The target is an ATP-dependent helicase from Pseudomonadota.

Target sequence: MSRCQARPRGRREPHTVSLFDGPVPVIGLFRNEAEEAAAVGAWIAERLREGCAPDEVGILVRPQGEVARPRAAVKAAGAKGTEFDEKVEVVPGAVSISQMHLAKGLEFRAVAVMACDDEVLPLQERVESVTDEADLEEVYETERHLLYVACTRARDNLWVSGAGAGSEFLRDVTG

Starting minibinder sequence: SREEMRRKDRRLLELFAEFDRLFEEYEEAKRRGASNLPEYQARLARIRKEIAKLMKELEAMAAAQ

Co-folded model of the target and the binder:
Amino acid sequence: MSRCQARPRGRREPHTVSLFDGPVPVIGLFRNEAEEAAAVGAWIAERLREGCAPDEVGILVRPQGEVARPRAAVKAAGAKGTEFDEKVEVVPGAVSISQMHLAKGLEFRAVAVMACDDEVLPLQERVESVTDEADLEEVYETERHLLYVACTRARDNLWVSGAGAGSEFLRDVTG
Amino acid sequence: SREEMRRKDRRLLELFAEFDRLFEEYEEAKRRGASNLPEYQARLARIRKEIAKLMKELEAMAAAQ
């Protein structure tokens, strides 16, 4: 994306799964959503202690149906949160919560990408709605690109997590 | 329909690419202090809205299976 041209491109190994020029992610799989939210909450609090303003922190998920997980994390951090719609308005003093696709064009000092679960990313309903291999490849390409969009919003700190079985796409983030 | 879903997925990828090209132009314009930054911001917002609309449509089509 727009920032991926900042690094020497000729030095990457062909077999690496890292597609990002940004920060090295902290990656975690948790037993359940409560443990994930607590861990992300602690991570947010640490960013704030380090000098990030709340509005410099973004918490991203794939579908609207998973927004409760970022809410729980922001609450666990003791911070104020605001949820994006298509206007994508950052509110001073509030941690931004958004679906991945809405964050395109924004940049945060710290980003947590949550709910990277097996059946959430790629979104299982979309996978199950197609029977043709070409259609399935299109769904996978689009869903994988959304993860790329989310991870590239981070300038300084990137966190990626899921609960239970992790998304197969987490291989693309590990470096 | 399956063909409609495929067209929407392809359009979504096209919009991602269009956004990226325009965003690069916007960042360059910002670096040189151009006076037309609001025009770039408006065009980027339009593309983001179209992306959001397509995402809602694709999710709704998948849920109606």

Every structure and binding outcome described here comes from computational prediction, not from measurement.

What does D9T+F16L+F23V do to the starting design, our first reference?

Prediction: Computed binding goes down. In the binder's first helix, Asp9 forms a salt bridge with target Arg126 and a hydrogen bond with Thr142. Binder Phe16 rests against target Lys104, His145 and Leu146, and binder Phe23 against target Gly105. Losing a charge and two rings may cost these contacts, but the variant has no reliable placement to inspect.

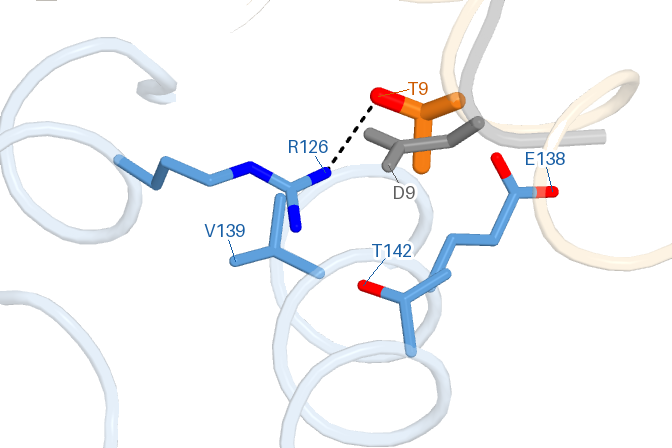
D9T, with the old side chain gray, the new one orange, and target Arg126, Glu138 and Thr142 blue. Each close-up shows one of several predicted models, with close polar atoms joined by dashes; the description keeps to bonds found in a majority of the models.

How does F19W fare on its own?

Prediction: It is expected to reduce affinity. Binder Phe19 lies against target Lys104 and Gly105, and with tryptophan no dependable binding mode emerges. The larger ring may not fit against this loop.

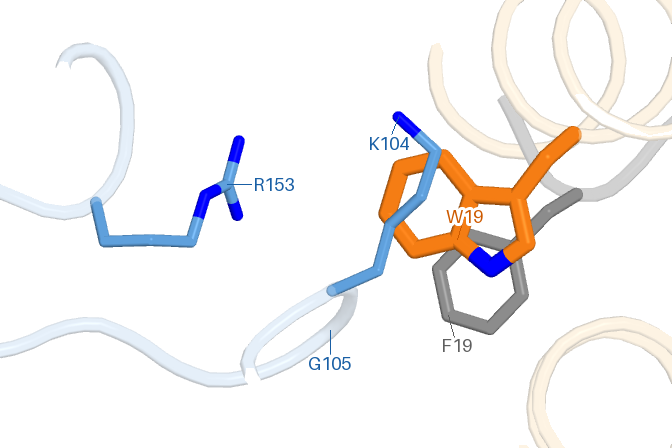
F19W beside target Lys104, Gly105 and Arg153.

What happens with F23Y+E59D, one mutation in each helix?

Prediction: This variant is superior by the score and becomes the reference. The binder's shorter Asp59 keeps the salt bridge to target Arg62 but gives up contact with Leu123, while binder Tyr23 only grazes target Gly105. These contacts do not explain the gain, and neither mutation can be credited alone.

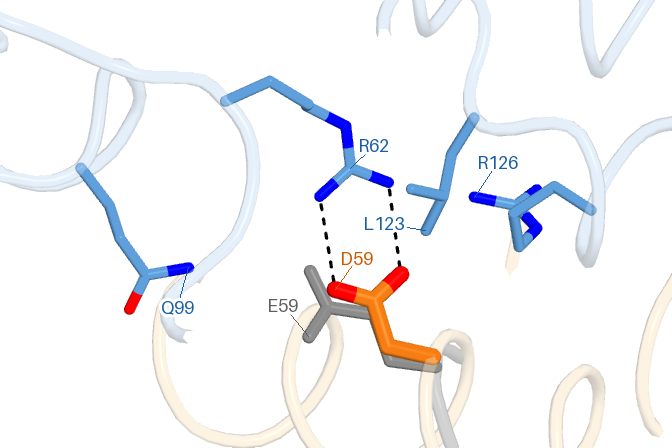
E59D near target Arg62, Leu123 and Arg126.

Does A42E make a difference?

Prediction: Computed binding is essentially unchanged, and the reference stays. Neither alanine nor glutamate at this site in the second helix makes lasting contact with the target.

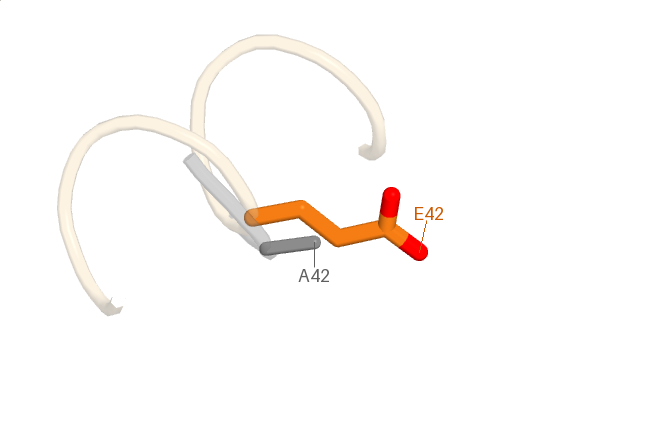
A42E, with no target residue near enough to draw.

How does R10Y+F19Y+L58W compare with the reference?

Prediction: It is expected to be a much weaker binder, and its position on the target is uncertain. It removes binder Arg10's salt bridge to target Glu138, adds a hydroxyl beside target Lys104 and Gly105, and puts a bulky ring where binder Leu58 meets target Arg126. Any of these could contribute.

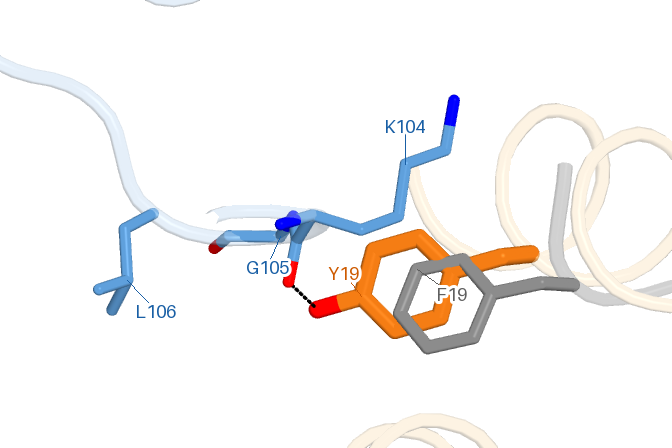
F19Y beside target Lys104, Gly105 and Leu106.

What follows from D9L+D59A?

Prediction: Computed binding falls sharply. Binder Asp9 and Asp59 pair with target Arg126 and Arg62, respectively. Nonpolar replacements offer these arginines neither charge nor side-chain hydrogen bonds, which may be why no convincing complex forms.

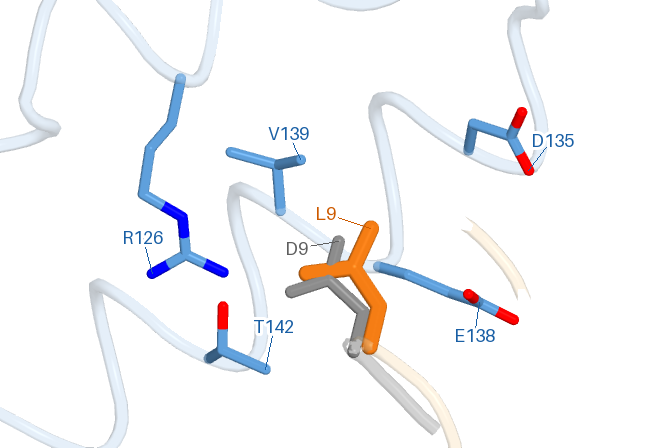
D9L among target Arg126, Glu138 and Thr142.

What is the effect of R48Q?

Prediction: Expected affinity stays about level, so the reference keeps Arg48. This binder arginine touches target Val88 and hydrogen-bonds to the backbone of Lys104. Glutamine bonds to the backbone of target His101 instead, and binder Phe16 loses contact with target Leu146. One backbone bond may substitute for the other.

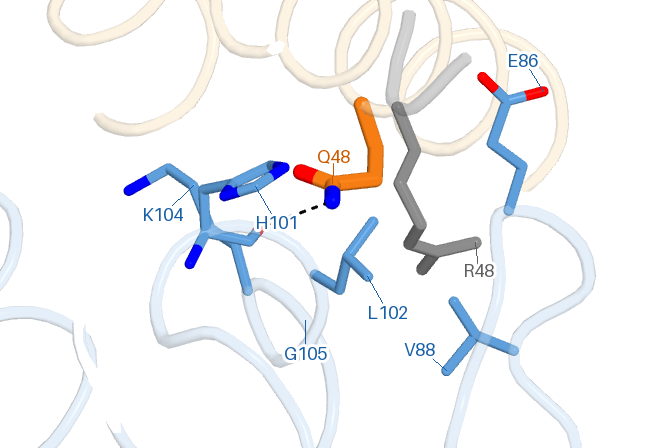
R48Q near target Val88, His101 and Lys104.

Where does L58W+D59A leave the design?

Prediction: It is far inferior by the score, with no trustworthy placement. Tryptophan may crowd target Arg126, where leucine fits, and alanine cannot keep the salt bridge to target Arg62. Both mutations have appeared in other poor variants, but neither has been isolated.

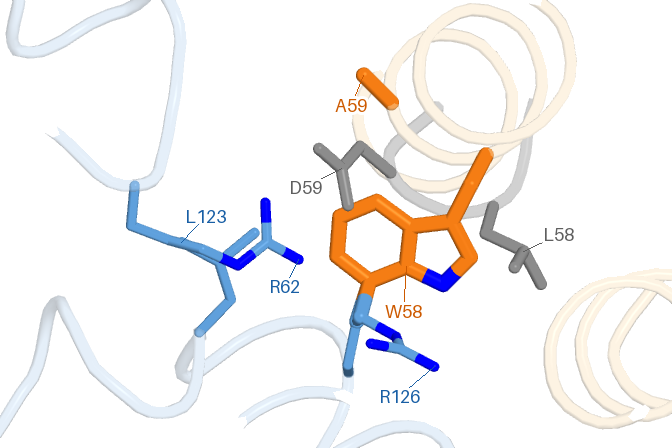
L58W+D59A beside target Arg62, Leu123 and Arg126.

What does M55F do in the second helix?

Prediction: It is expected to reduce affinity greatly. Like methionine, the ring contacts target His101 and Leu146, and it also reaches Thr142. Binder Lys56 gains a salt bridge to target Glu86, while binder Phe16 and Gln65 lose target Leu146 and Ser129, respectively. A rigid ring may shift the helices where flexible methionine adapts, so added contacts need not mean a better fit.

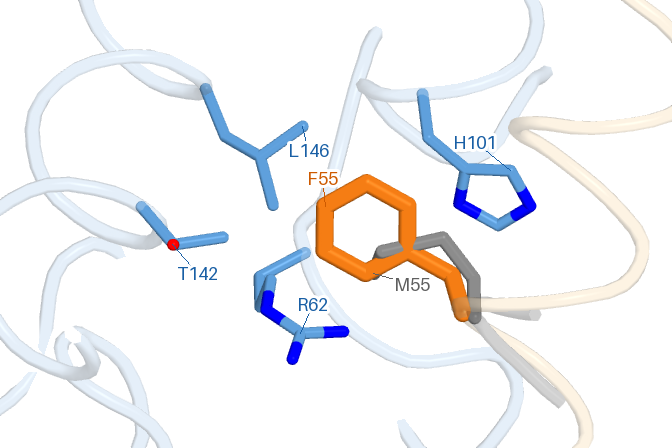
M55F among target His101, Thr142 and Leu146.

How does the design respond to L13K?

Prediction: Computed binding goes up substantially, making this the reference. Binder Leu13 lies against target Glu141 and Thr142, whereas lysine forms salt bridges with both Glu138 and Glu141. A positive charge plausibly suits this acidic helix face. Elsewhere, binder Lys49 gains contact with target Glu86, while binder Arg10 loses its bridge to target Glu138 and binder Leu12 leaves target Thr142.

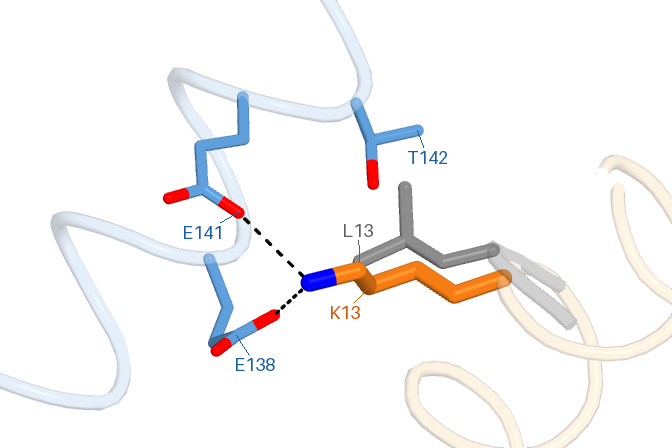
L13K facing target Glu138, Glu141 and Thr142.

What comes of lengthening two acidic side chains with D20E+D59E?

Prediction: The variant is expected to be a far weaker binder. Both salt bridges survive, binder Glu20 with target Lys104 and binder Glu59 with target Arg62. Glu59 also touches target Leu123, but binder Leu58 loses target Arg126. The extra length may disturb the fit even though the charges match.

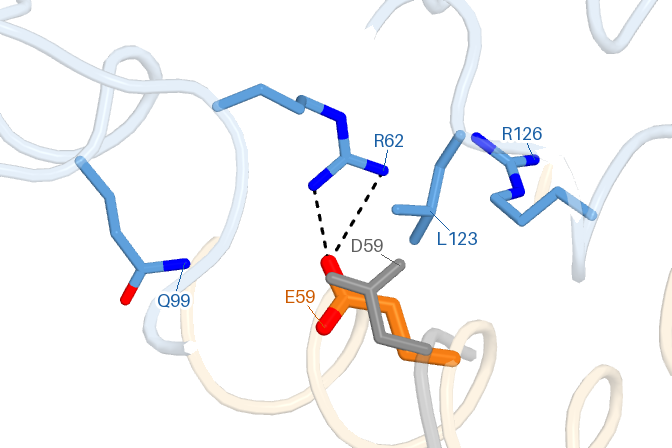
D59E near target Arg62, Leu123 and Arg126.

What about L58P+D59F?

Prediction: Computed binding drops steeply, and the binder cannot be placed with confidence. Proline tends to disrupt helices and removes the leucine that rests on target Arg126. Phenylalanine cannot replace the salt bridge to target Arg62.

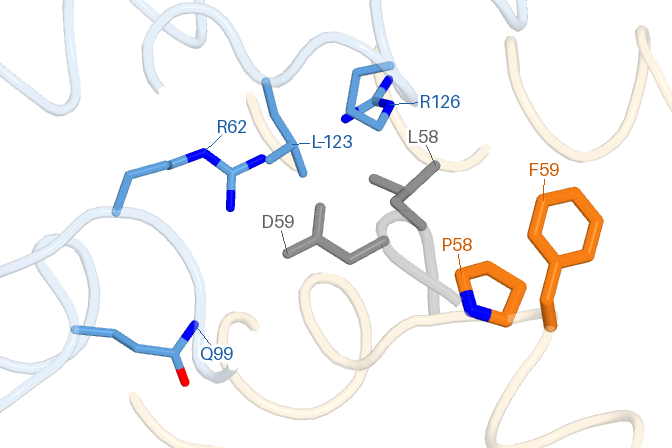
L58P+D59F laid onto the reference's pose, near target Arg62, Leu123 and Arg126.

How does K13L+E14Q+A42E perform?

Prediction: By the score, it is greatly inferior. Binder Leu13 touches target Glu138, Glu141 and Thr142 but lacks lysine's salt bridges. Binder Leu12 regains target Thr142, and binder Lys49 loses target Glu86. Since binder positions 14 and 42 have no persistent target contact, the lost charge at 13 is the likeliest cause.

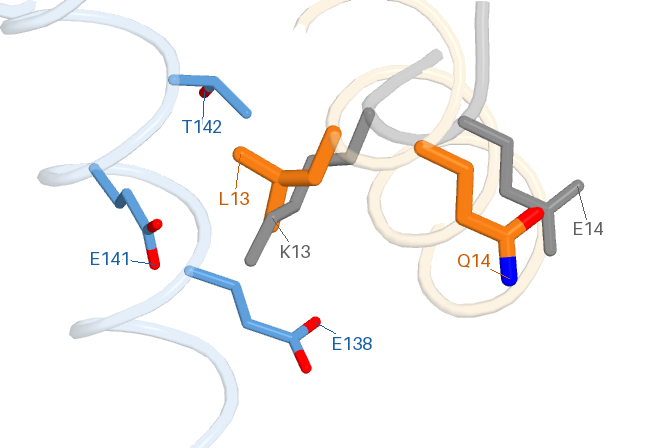
K13L+E14Q with target Glu138, Glu141 and Thr142.

How does F19W+R48F+D59Q turn out?

Prediction: It is expected to reduce affinity severely, and no reliable complex emerges. Tryptophan again enlarges the ring beside target Lys104 and Gly105, a mutation already unfavorable alone. Binder Phe48 cannot make arginine's hydrogen bond to the backbone of target Lys104, and binder Gln59 lacks the charge to pair with target Arg62. All three may play a part.

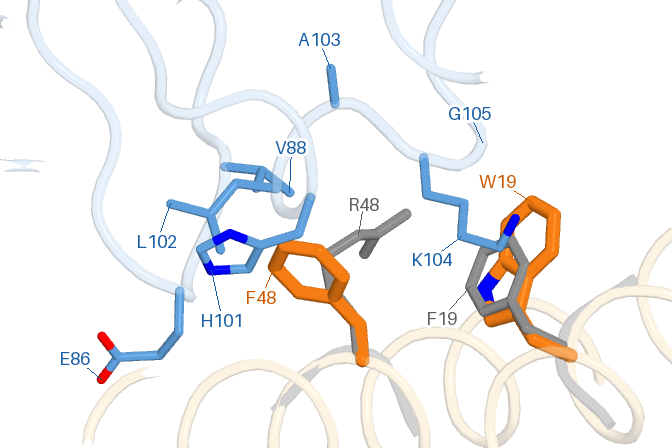
F19W+R48F laid onto the reference's pose, near target Val88, Lys104 and Gly105.

What changes with A52Y?

Prediction: Expected affinity goes down. Binder Ala52 only brushes target Glu86, His101 and Leu102, while tyrosine presses against Glu86 and Leu102. The contacts do not explain the loss, though there may be too little room for a large ring.

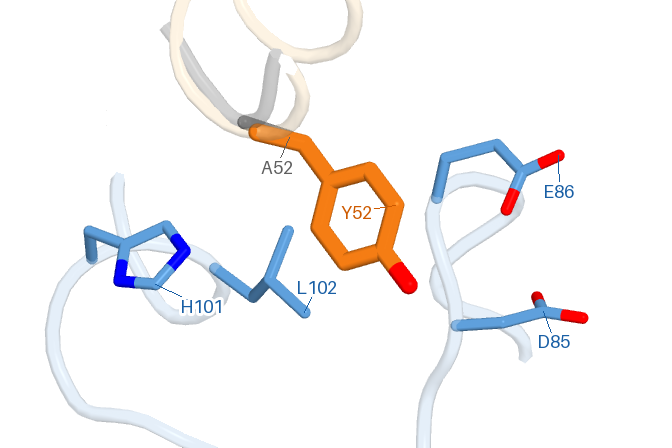
A52Y beside target Glu86, His101 and Leu102.

What results from D9T+K13L+K53R?

Prediction: The combination is expected to enhance affinity and becomes the reference. Binder Thr9 trades aspartate's salt bridge with target Arg126 for a hydrogen bond and also touches Glu138. Binder Leu13 again gives up lysine's bridges, but binder Arg10 now recovers its own to target Glu138. Binder Leu12 regains target Thr142, binder Lys49 loses target Glu86, and binder Arg53 has no lasting target contact. Removing a negative charge near target Glu138 may help offset the lost lysine, although no variant isolates this effect.

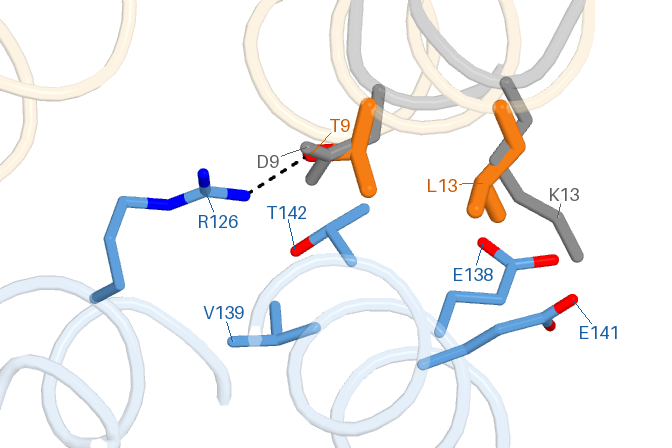
D9T+K13L among target Arg126, Glu138, Glu141 and Thr142.

What is the outcome of L13Y+L58Y?

Prediction: Computed binding goes far down, leaving the binder's placement in doubt. Binder Leu13 sits against target Glu138, Glu141 and Thr142, and binder Leu58 against target Arg126. Tyrosine may be too bulky at either site or at both.

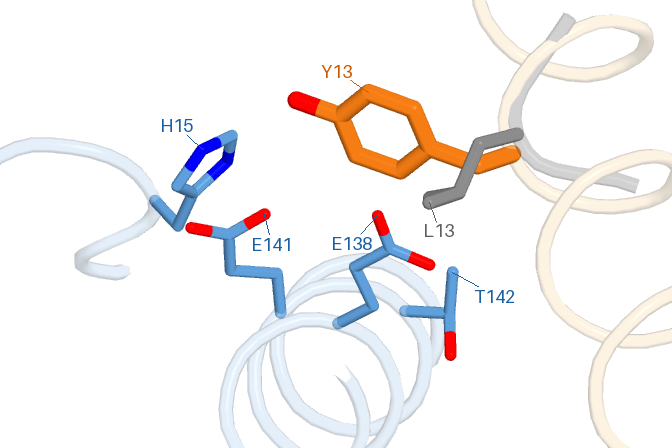
L13Y near target Glu138, Glu141 and Thr142.

How does R10L+L13M compare?

Prediction: It is inferior by the score, so the reference stays. Binder Met13 touches the same target residues as leucine. Binder Leu10 still contacts target Glu138 but cannot form arginine's salt bridge, which is the likelier cause of the decline.

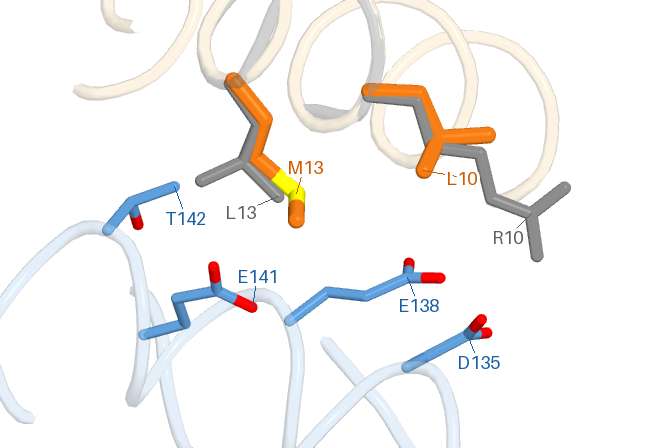
R10L+L13M facing target Asp135, Glu138, Glu141 and Thr142.

The best design overall carries D9T+F23Y+K53R+E59D relative to the start, with position 13 back at leucine. It is far superior to the starting design by the score, and its interface is predicted with confidence.

Final sequence: SREEMRRKTRRLLELFAEFDRLYEEYEEAKRRGASNLPEYQARLARIRKEIARLMKELDAMAAAQ

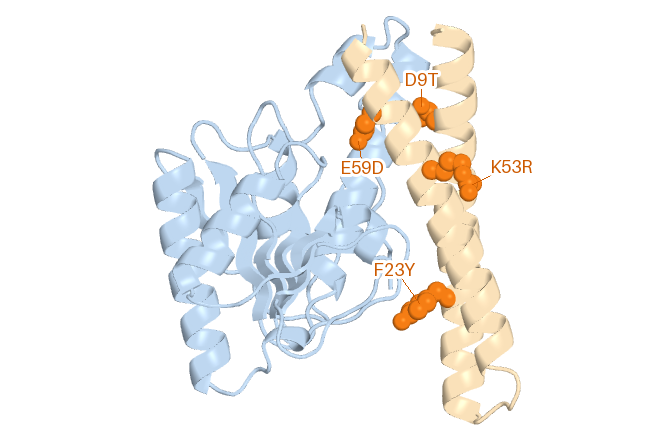
The final complex, with the target pale blue, the binder pale orange and the side chains that differ from the start as orange spheres.

Along the binder's first helix, the predictions favor positive charge facing the target's acidic helix: Arg6 pairs with target Asp135, and Arg10 with target Glu138. Binder positions 9 and 13 appear linked, since lysine at 13 is preferred alongside Asp9, while leucine does well in the combination containing Thr9. Both residues at 9 offer target Arg126 a small polar partner. Further along, binder Phe16, Phe19 and Tyr23 set aromatic rings against the target's Lys104 and Gly105 loop, and binder Asp20 pairs with that lysine.

On the second helix, the predictions favor a hydrogen-bonding side chain at 48, a small one at 52, flexible methionine at 55 against target His101 and Leu146, leucine at 58 against target Arg126, and a short acid at 59 for target Arg62. They disfavor tryptophan at binder position 19, tyrosine at 52 and phenylalanine at 55, each tested alone. Rings or proline at 58, and loss of the charge at 10 or 59, also look best avoided, though that evidence comes only from combined mutations.